# Stepwise mutation of a nanobody against a Prevotella BACON domain-containing protein

The starting design was a 118-residue nanobody (VHH) directed at a BACON domain-containing protein from Prevotella. All structures and effects described here were computed by a predictive model, not measured.

Target sequence: MASALLGFASCGDKTDPVGLWDPMEWVADHPGNPTKITAEAKGGTFAVTCTNYSRPWLDSYVTVDGKKVLAVEEGKEWDYRHIKKDWYEIEVKGNTYWLTIEPNTTGKERTLTVYVTAGDIFDTINIVQKKE

Starting nanobody: QVQLVESGGGLVQAGGSLRLSCAASGSSFIPHRMGWYRQAPGKQRDFLAVIFELGFTDYADSVKGRFTISRDNAKNTAYLQMNSLKVEDTAVYYCAAVETVESRERYWGQGTQVTVSS

Backbone model:
Amino acid sequence: MASALLGFASCGDKTDPVGLWDPMEWVADHPGNPTKITAEAKGGTFAVTCTNYSRPWLDSYVTVDGKKVLAVEEGKEWDYRHIKKDWYEIEVKGNTYWLTIEPNTTGKERTLTVYVTAGDIFDTINIVQKKE
Amino acid sequence: QVQLVESGGGLVQAGGSLRLSCAASGSSFIPHRMGWYRQAPGKQRDFLAVIFELGFTDYADSVKGRFTISRDNAKNTAYLQMNSLKVEDTAVYYCAAVETVESRERYWGQGTQVTVSS
């Protein structure tokens, strides 16, 4: 605790590596790491709940197979809480992220990173979907 | 390297308004998000507002309805319109920027003083 008060390395413009708020905390309806989902090729629905913030949000970008993709249509205010694309849908209801993953017919494993925030704190929900 | 310069601070009467500006510079730089923060003497730095590259915004409850964040991507500048100012809004106001959605680093300006007199 006391060591966190050392300002000796302050360089004026030094960045803060995380936000100023407490880290987002999670529970999920799957075992293991709440923010790491291994989805079967047939897809499914997953619930991931942020336990320490009441109205978290979605970033407008996702990363699909390592490429940044704009996920939110321009001008839609409520899309901060809803993303719907070809094979994934994320809806934030209160403090719970509902993720619906469609069947994978590509013959290849695919990945999705969902960027999330509660204001001045940021995190990710990570999905790997099996090829078969 | 991102550089941020705040301007528009000063002395204002309670109930008044101020508009802060934050100009960002750096090669090939349009920040994914820009935000405003403040720090009063003896207090922790507090989040006020954030605006994303595509115009989405969020606010701390304490300023919602009184403060409005906006940005002009062509000028690489974020703005904070502060209305109905209160003595409690007296602080050094800081701009921050995050370059990409993946970034773990946030760049800060040097701050601009806002003083609200009763």

Numbering is sequential along each chain and follows no antibody scheme. The nanobody's framework residues Y37, R45 and F47 covered target L20, W21 and D120. CDR1 met target D59, Y61 and F122, while CDR2 lay along target W57, D59, L70 and Y80. In CDR3, V101 sat against target D59, Y61, K68 and Y115, and R106 formed a salt bridge with target D120.

Each step mutated the best design so far and was compared with it. Residues belong to the nanobody unless marked as the target's.

## 1. R104->A

R104, in CDR3, only grazed target D16 and P17. Its replacement by alanine was computed to be unfavorable and was dropped. The variant had no reliable pose, which such light contacts hardly explain, although the arginine's charge may have complemented nearby target aspartates.

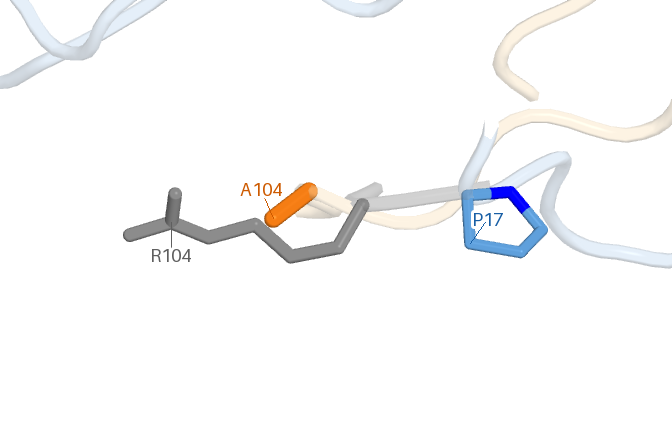
R104->A near target P17, with the old side chain gray, the new one orange and target residues blue. Only one of the repeated predictions is pictured each time, with dashes for its possible hydrogen bonds; the text follows the consensus of the predictions, so the two can differ.

## 2. F56->K and R106->Y

F56, in CDR2, rested against target Y80, and R106 paired with target D120. The double mutant ranked far worse and was discarded. It could not be placed with confidence. Losing the salt bridge was a plausible cause, but either mutation could have contributed.

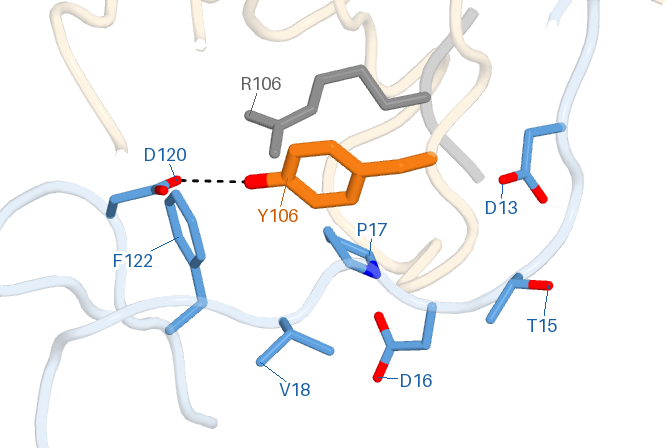
R106->Y with target V18, D120 and F122.

## 3. R33->K and R106->E

R33, in CDR1, lay against target F122, and R106 supplied the positive partner for target D120. The pair was predicted to be severely damaging and was not kept. No dependable pose emerged. Glutamate would probably repel target D120, though the lysine's share was unknown.

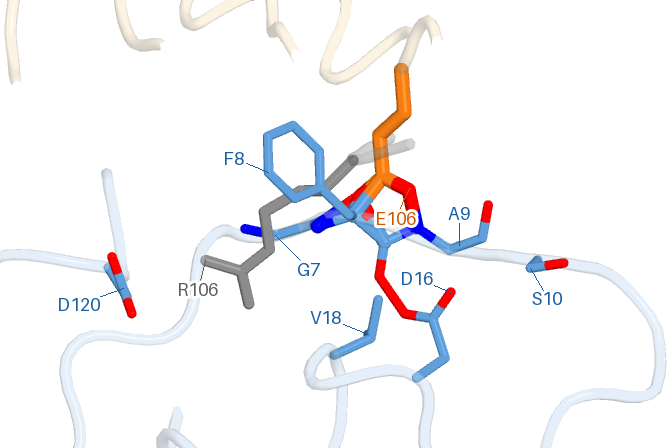
R106->E with target D16, V18 and D120.

## 4. F56->K and E105->D

F56 contacted target Y80, while E105, in CDR3, brushed target T15. The modelled interaction got stronger, and this became the best design so far.

K56 lay against target W57, W78 and Y80, with a backbone hydrogen bond to the last, and D105 stayed peripheral, near target T15 and D16. F52 gained contact with target F122, while D58 lost its hydrogen bond to target W57. Lysine's long, positively tipped chain may suit these aromatic rings, but neither mutation was tested alone.

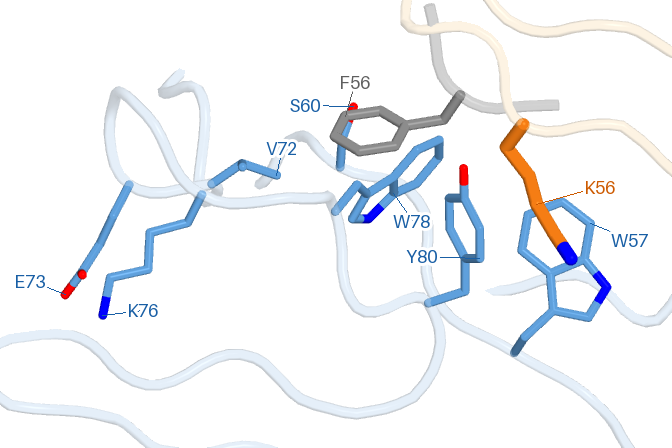
F56->K among target W57, W78 and Y80.

## 5. F52->L and R106->Y

F52, in CDR2, touched target W57, W78 and F122, and R106 lay against target G19 while pairing with target D120. This combination ranked worse and was set aside.

In a shifted pose, L52 kept only target W57. Y106 contacted target V18 and G19 and hydrogen-bonded to target D120, probably an incomplete substitute for a charge pair.

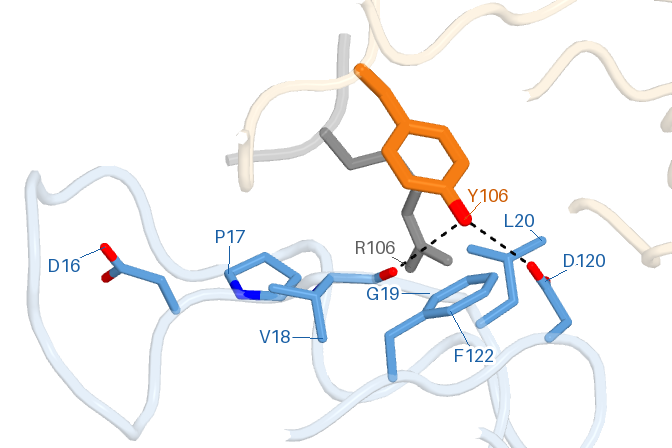
R106->Y beside target V18, G19 and D120.

## 6. E102->N

E102, in CDR3, made only glancing contact with target K68 and Y115. Asparagine here was computed to be highly unfavorable and was rejected. The pose became uncertain. Attraction to target K68, or the shape of the loop, may have depended on glutamate, but the contacts alone did not explain so large an effect.

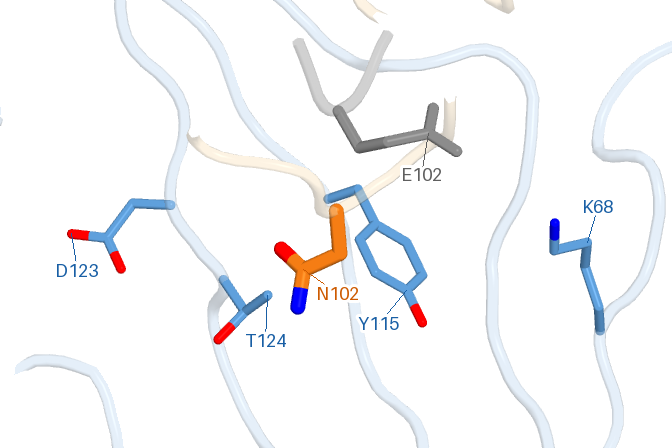
E102->N near target K68 and Y115.

## 7. F29->S and R106->Y

F29, in CDR1, had no consistent target contact, whereas R106 engaged target G19 and D120. The modelled interaction got weaker, so neither mutation was retained.

S29 also made no lasting contact. The pose moved, and E53 gained a hydrogen bond to target Y61. Y106 touched target V18 and again traded the salt bridge for a hydrogen bond, a likely cost.

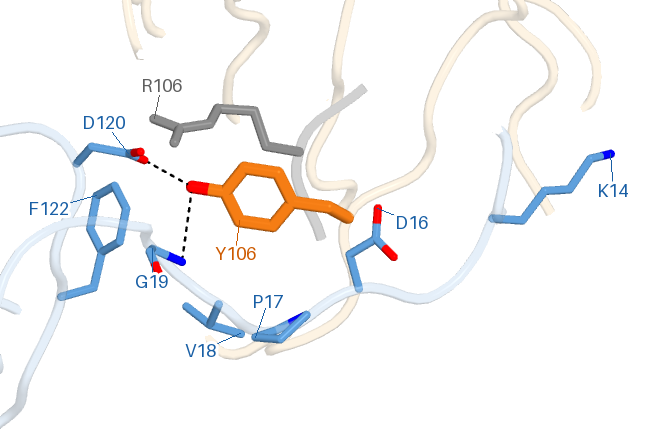
R106->Y near target V18, G19 and D120.

## 8. V101->L and R106->N

V101 nestled among target D59, Y61, K68 and Y115, and R106 held target D120. The variant ranked far worse and was abandoned. It lacked a credible pose. Leucine may have crowded the valine's site, while asparagine is short and uncharged, and the two effects could not be separated.

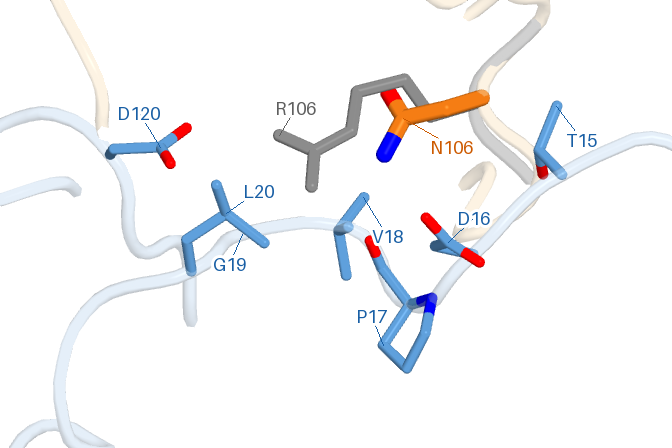
R106->N, laid onto the earlier design's pose, with target V18, G19 and L20.

## 9. R33->H and R106->N

These mutations replaced the arginines that met target F122 and D120, respectively. Together they were predicted to be very damaging, and the best design so far stood. No pose could be trusted. Both replacements reduced reach and positive charge, so either may have mattered.

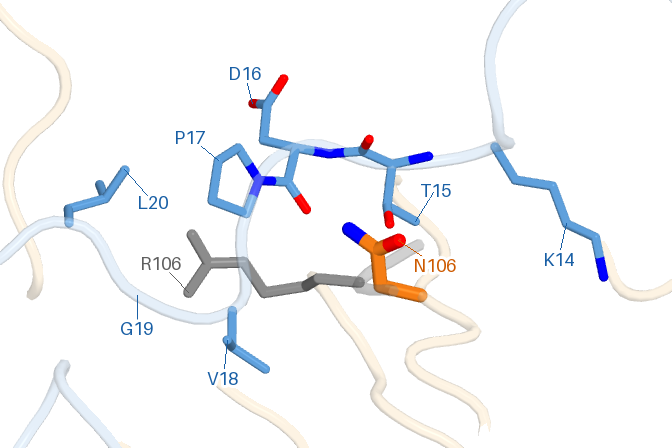
R106->N, superimposed on the earlier design's pose, with target P17, V18 and G19.

## 10. K56->V and R106->H

K56 spanned target W57, W78 and Y80, and R106 was paired with target D120. The result was computed to be strongly unfavorable and was not carried forward. Placement was again unreliable. Valine presumably lacked the length to span the rings, and histidine, mostly neutral, would pair poorly with aspartate.

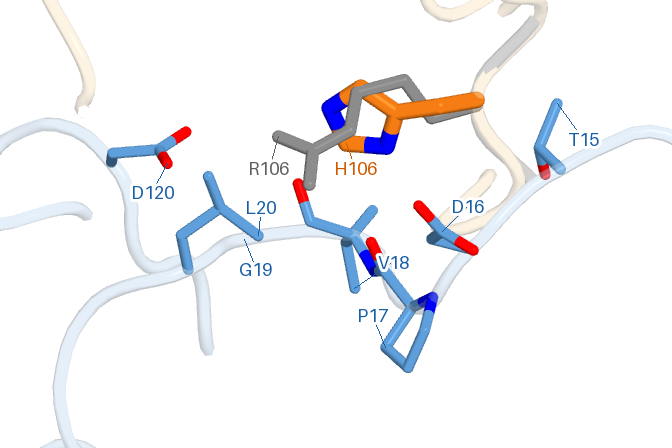
R106->H, overlaid on the earlier design's pose, with target G19, L20 and D120.

## 11. F52->L

F52 sat against target W57, W78 and F122. Leucine alone was predicted to be advantageous and entered the best design so far.

L52 kept target W57 and F122. As the pose adjusted, V50 reached target G119, R45 reached target P17, and D58 regained its hydrogen bond to target W57. The smaller side chain may have let its neighbors settle closer. This comparison also pointed to R106->Y as the liability in step 5.

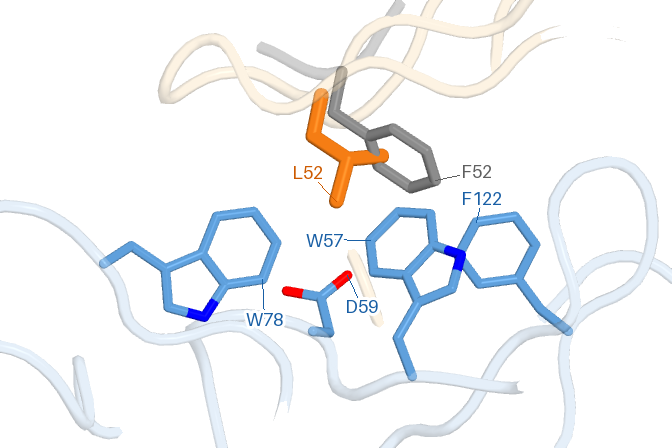
F52->L among target W57, W78 and F122.

## 12. H32->D

H32, in CDR1, hydrogen-bonded to target D59 and leaned on target Y61. With aspartate, the modelled interaction got much weaker, and histidine was kept.

D32 put a negative charge next to target D59, and repulsion probably drove the accompanying shift in pose. R33 formed a salt bridge with target D59, but D58 lost its hydrogen bond to target W57, and V101 lost contact with target D59.

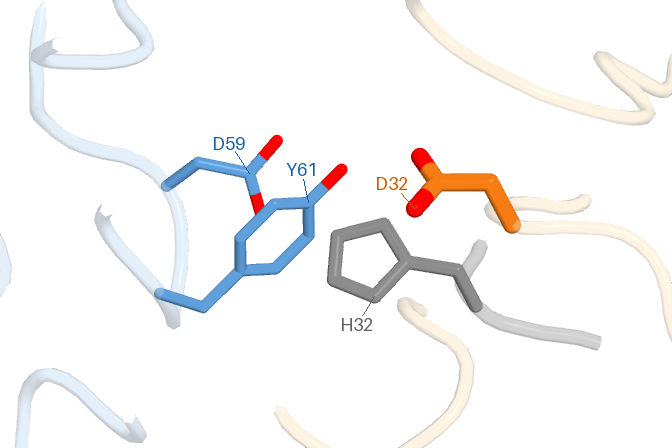
H32->D beside target D59 and Y61.

## 13. F29->S and D105->E

Neither F29 nor D105 touched the target consistently, and the second mutation restored the starting residue. The variant ranked far better and became the best design so far.

The new side chains made no stable contacts either, but the pose changed. H32 settled against target D59, R33 hydrogen-bonded to the backbone of target G119, and E53 to target Y61, while R45 and W108 left target P17. An indirect effect on loop shape seemed likely, though it could not be assigned to either mutation.

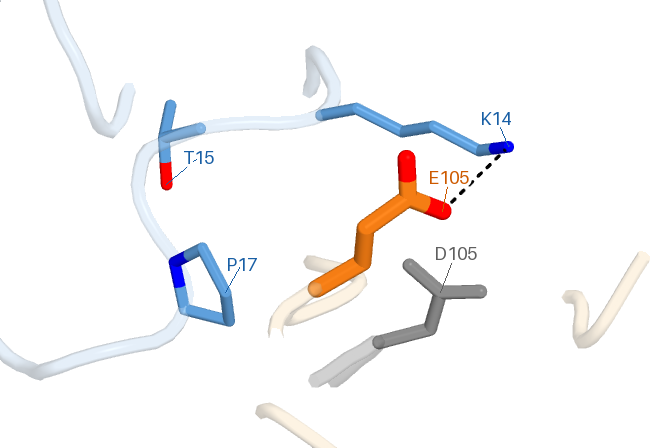
D105->E near target K14, T15 and P17.

## 14. L52->F and K56->I

L52 contacted target W57, and K56 lay across target W57 and Y80. These mutations were computed to be highly unfavorable and were discarded.

In an altered pose, F52 touched target D59 instead, and I56 kept only target Y80. Both positions thus left target W57, and R33 and V50 lost target G119. Extra bulk at 52 and shorter reach at 56 may both have contributed.

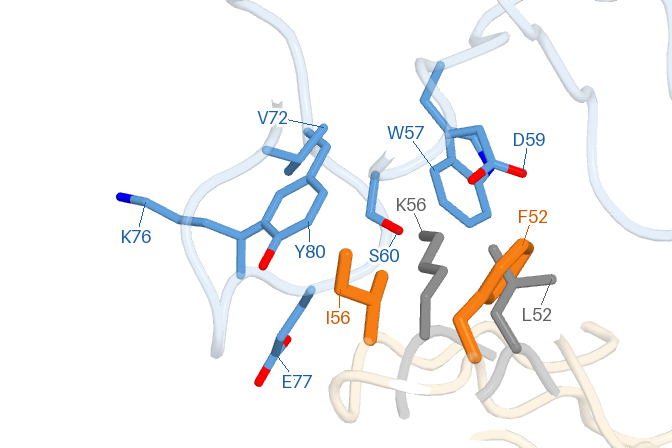
K56->I and L52->F with target W57, D59 and Y80.

## 15. K56->P and V101->I

K56 touched target W57 and Y80, and V101 touched target D59, K68 and Y115. The modelled interaction became far weaker, leaving the best design so far unchanged.

The pose shifted, with P56 meeting target W57 and W78 but not Y80, and I101 losing target K68. R33 also lost its hydrogen bond to target G119. Proline may have distorted CDR2, or isoleucine may have overfilled its site.

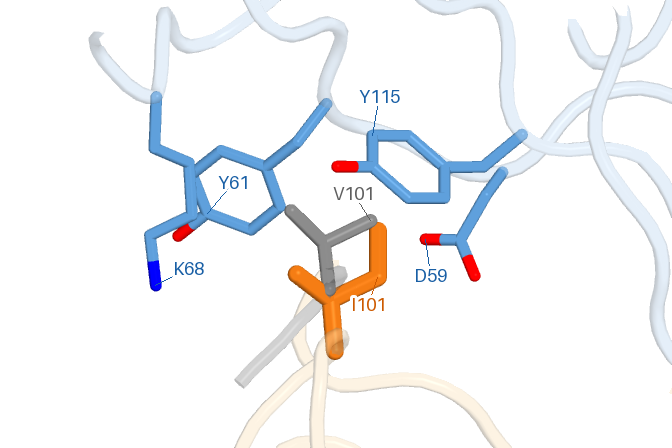
V101->I among target D59, Y61, K68 and Y115.

## 16. V50->T and R106->L

V50, in CDR2, rested on target G119, while R106 engaged both the side chain and backbone of target D120. The pair was predicted to be severely damaging and was rejected. No convincing pose remained. Leucine could make neither polar interaction, and threonine added a hydroxyl to a nonpolar contact, so both were plausible causes.

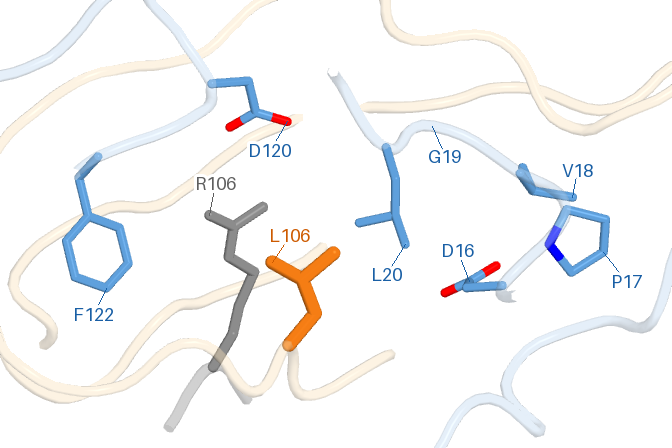
R106->L with target G19, L20 and D120.

## 17. R104->W

R104 now only skimmed target D123. Tryptophan ranked worse and was not adopted.

W104 contacted target V18 in a shifted pose, where L54 gained target L70 but V98 lost target F122. As with alanine, removing a positive charge near target aspartates may have been the cost.

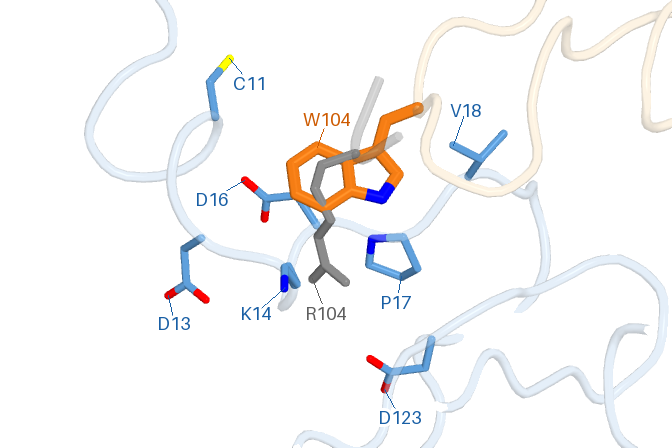
R104->W near target D16, V18 and D123.

## What this target wants from a binder

The best design overall came from step 13. It carried F29->S, F52->L and F56->K, ranked far better than the start and had a confidently predicted interface.

Final nanobody: QVQLVESGGGLVQAGGSLRLSCAASGSSSIPHRMGWYRQAPGKQRDFLAVILELGKTDYADSVKGRFTISRDNAKNTAYLQMNSLKVEDTAVYYCAAVETVESRERYWGQGTQVTVSS

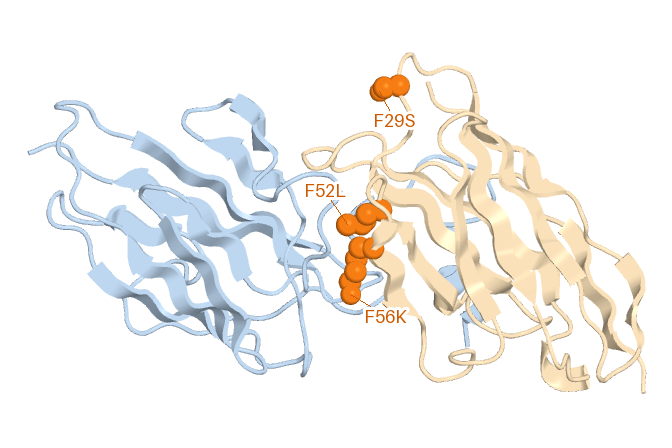
The final complex, with the target pale blue, the nanobody pale orange and side chains that differ from the start as orange spheres.

The predictions favored a long, positive side chain facing target D120. Every variant lacking R106 ranked lower, although each carried a second mutation. Around this salt bridge, Y37, F47 and W108 gave aromatic cover to the target patch of L20, W21 and D120, while R33 and V50 met target G119.

At target W57 and Y80, the predictions favored leucine over phenylalanine at 52 and, less certainly, a long, flexible lysine at 56, with D58 hydrogen-bonding to target W57. Target D59 and Y61 were matched by the hydrogen-bonding H32 and E53, and target K68 and Y115 by the compact V101.

The computed results argued against a negative charge facing target D59 or D120, and against neutralizing E102 or R104 despite their sparse contacts. Paired mutations also cautioned against enlarging V101 or shortening K56.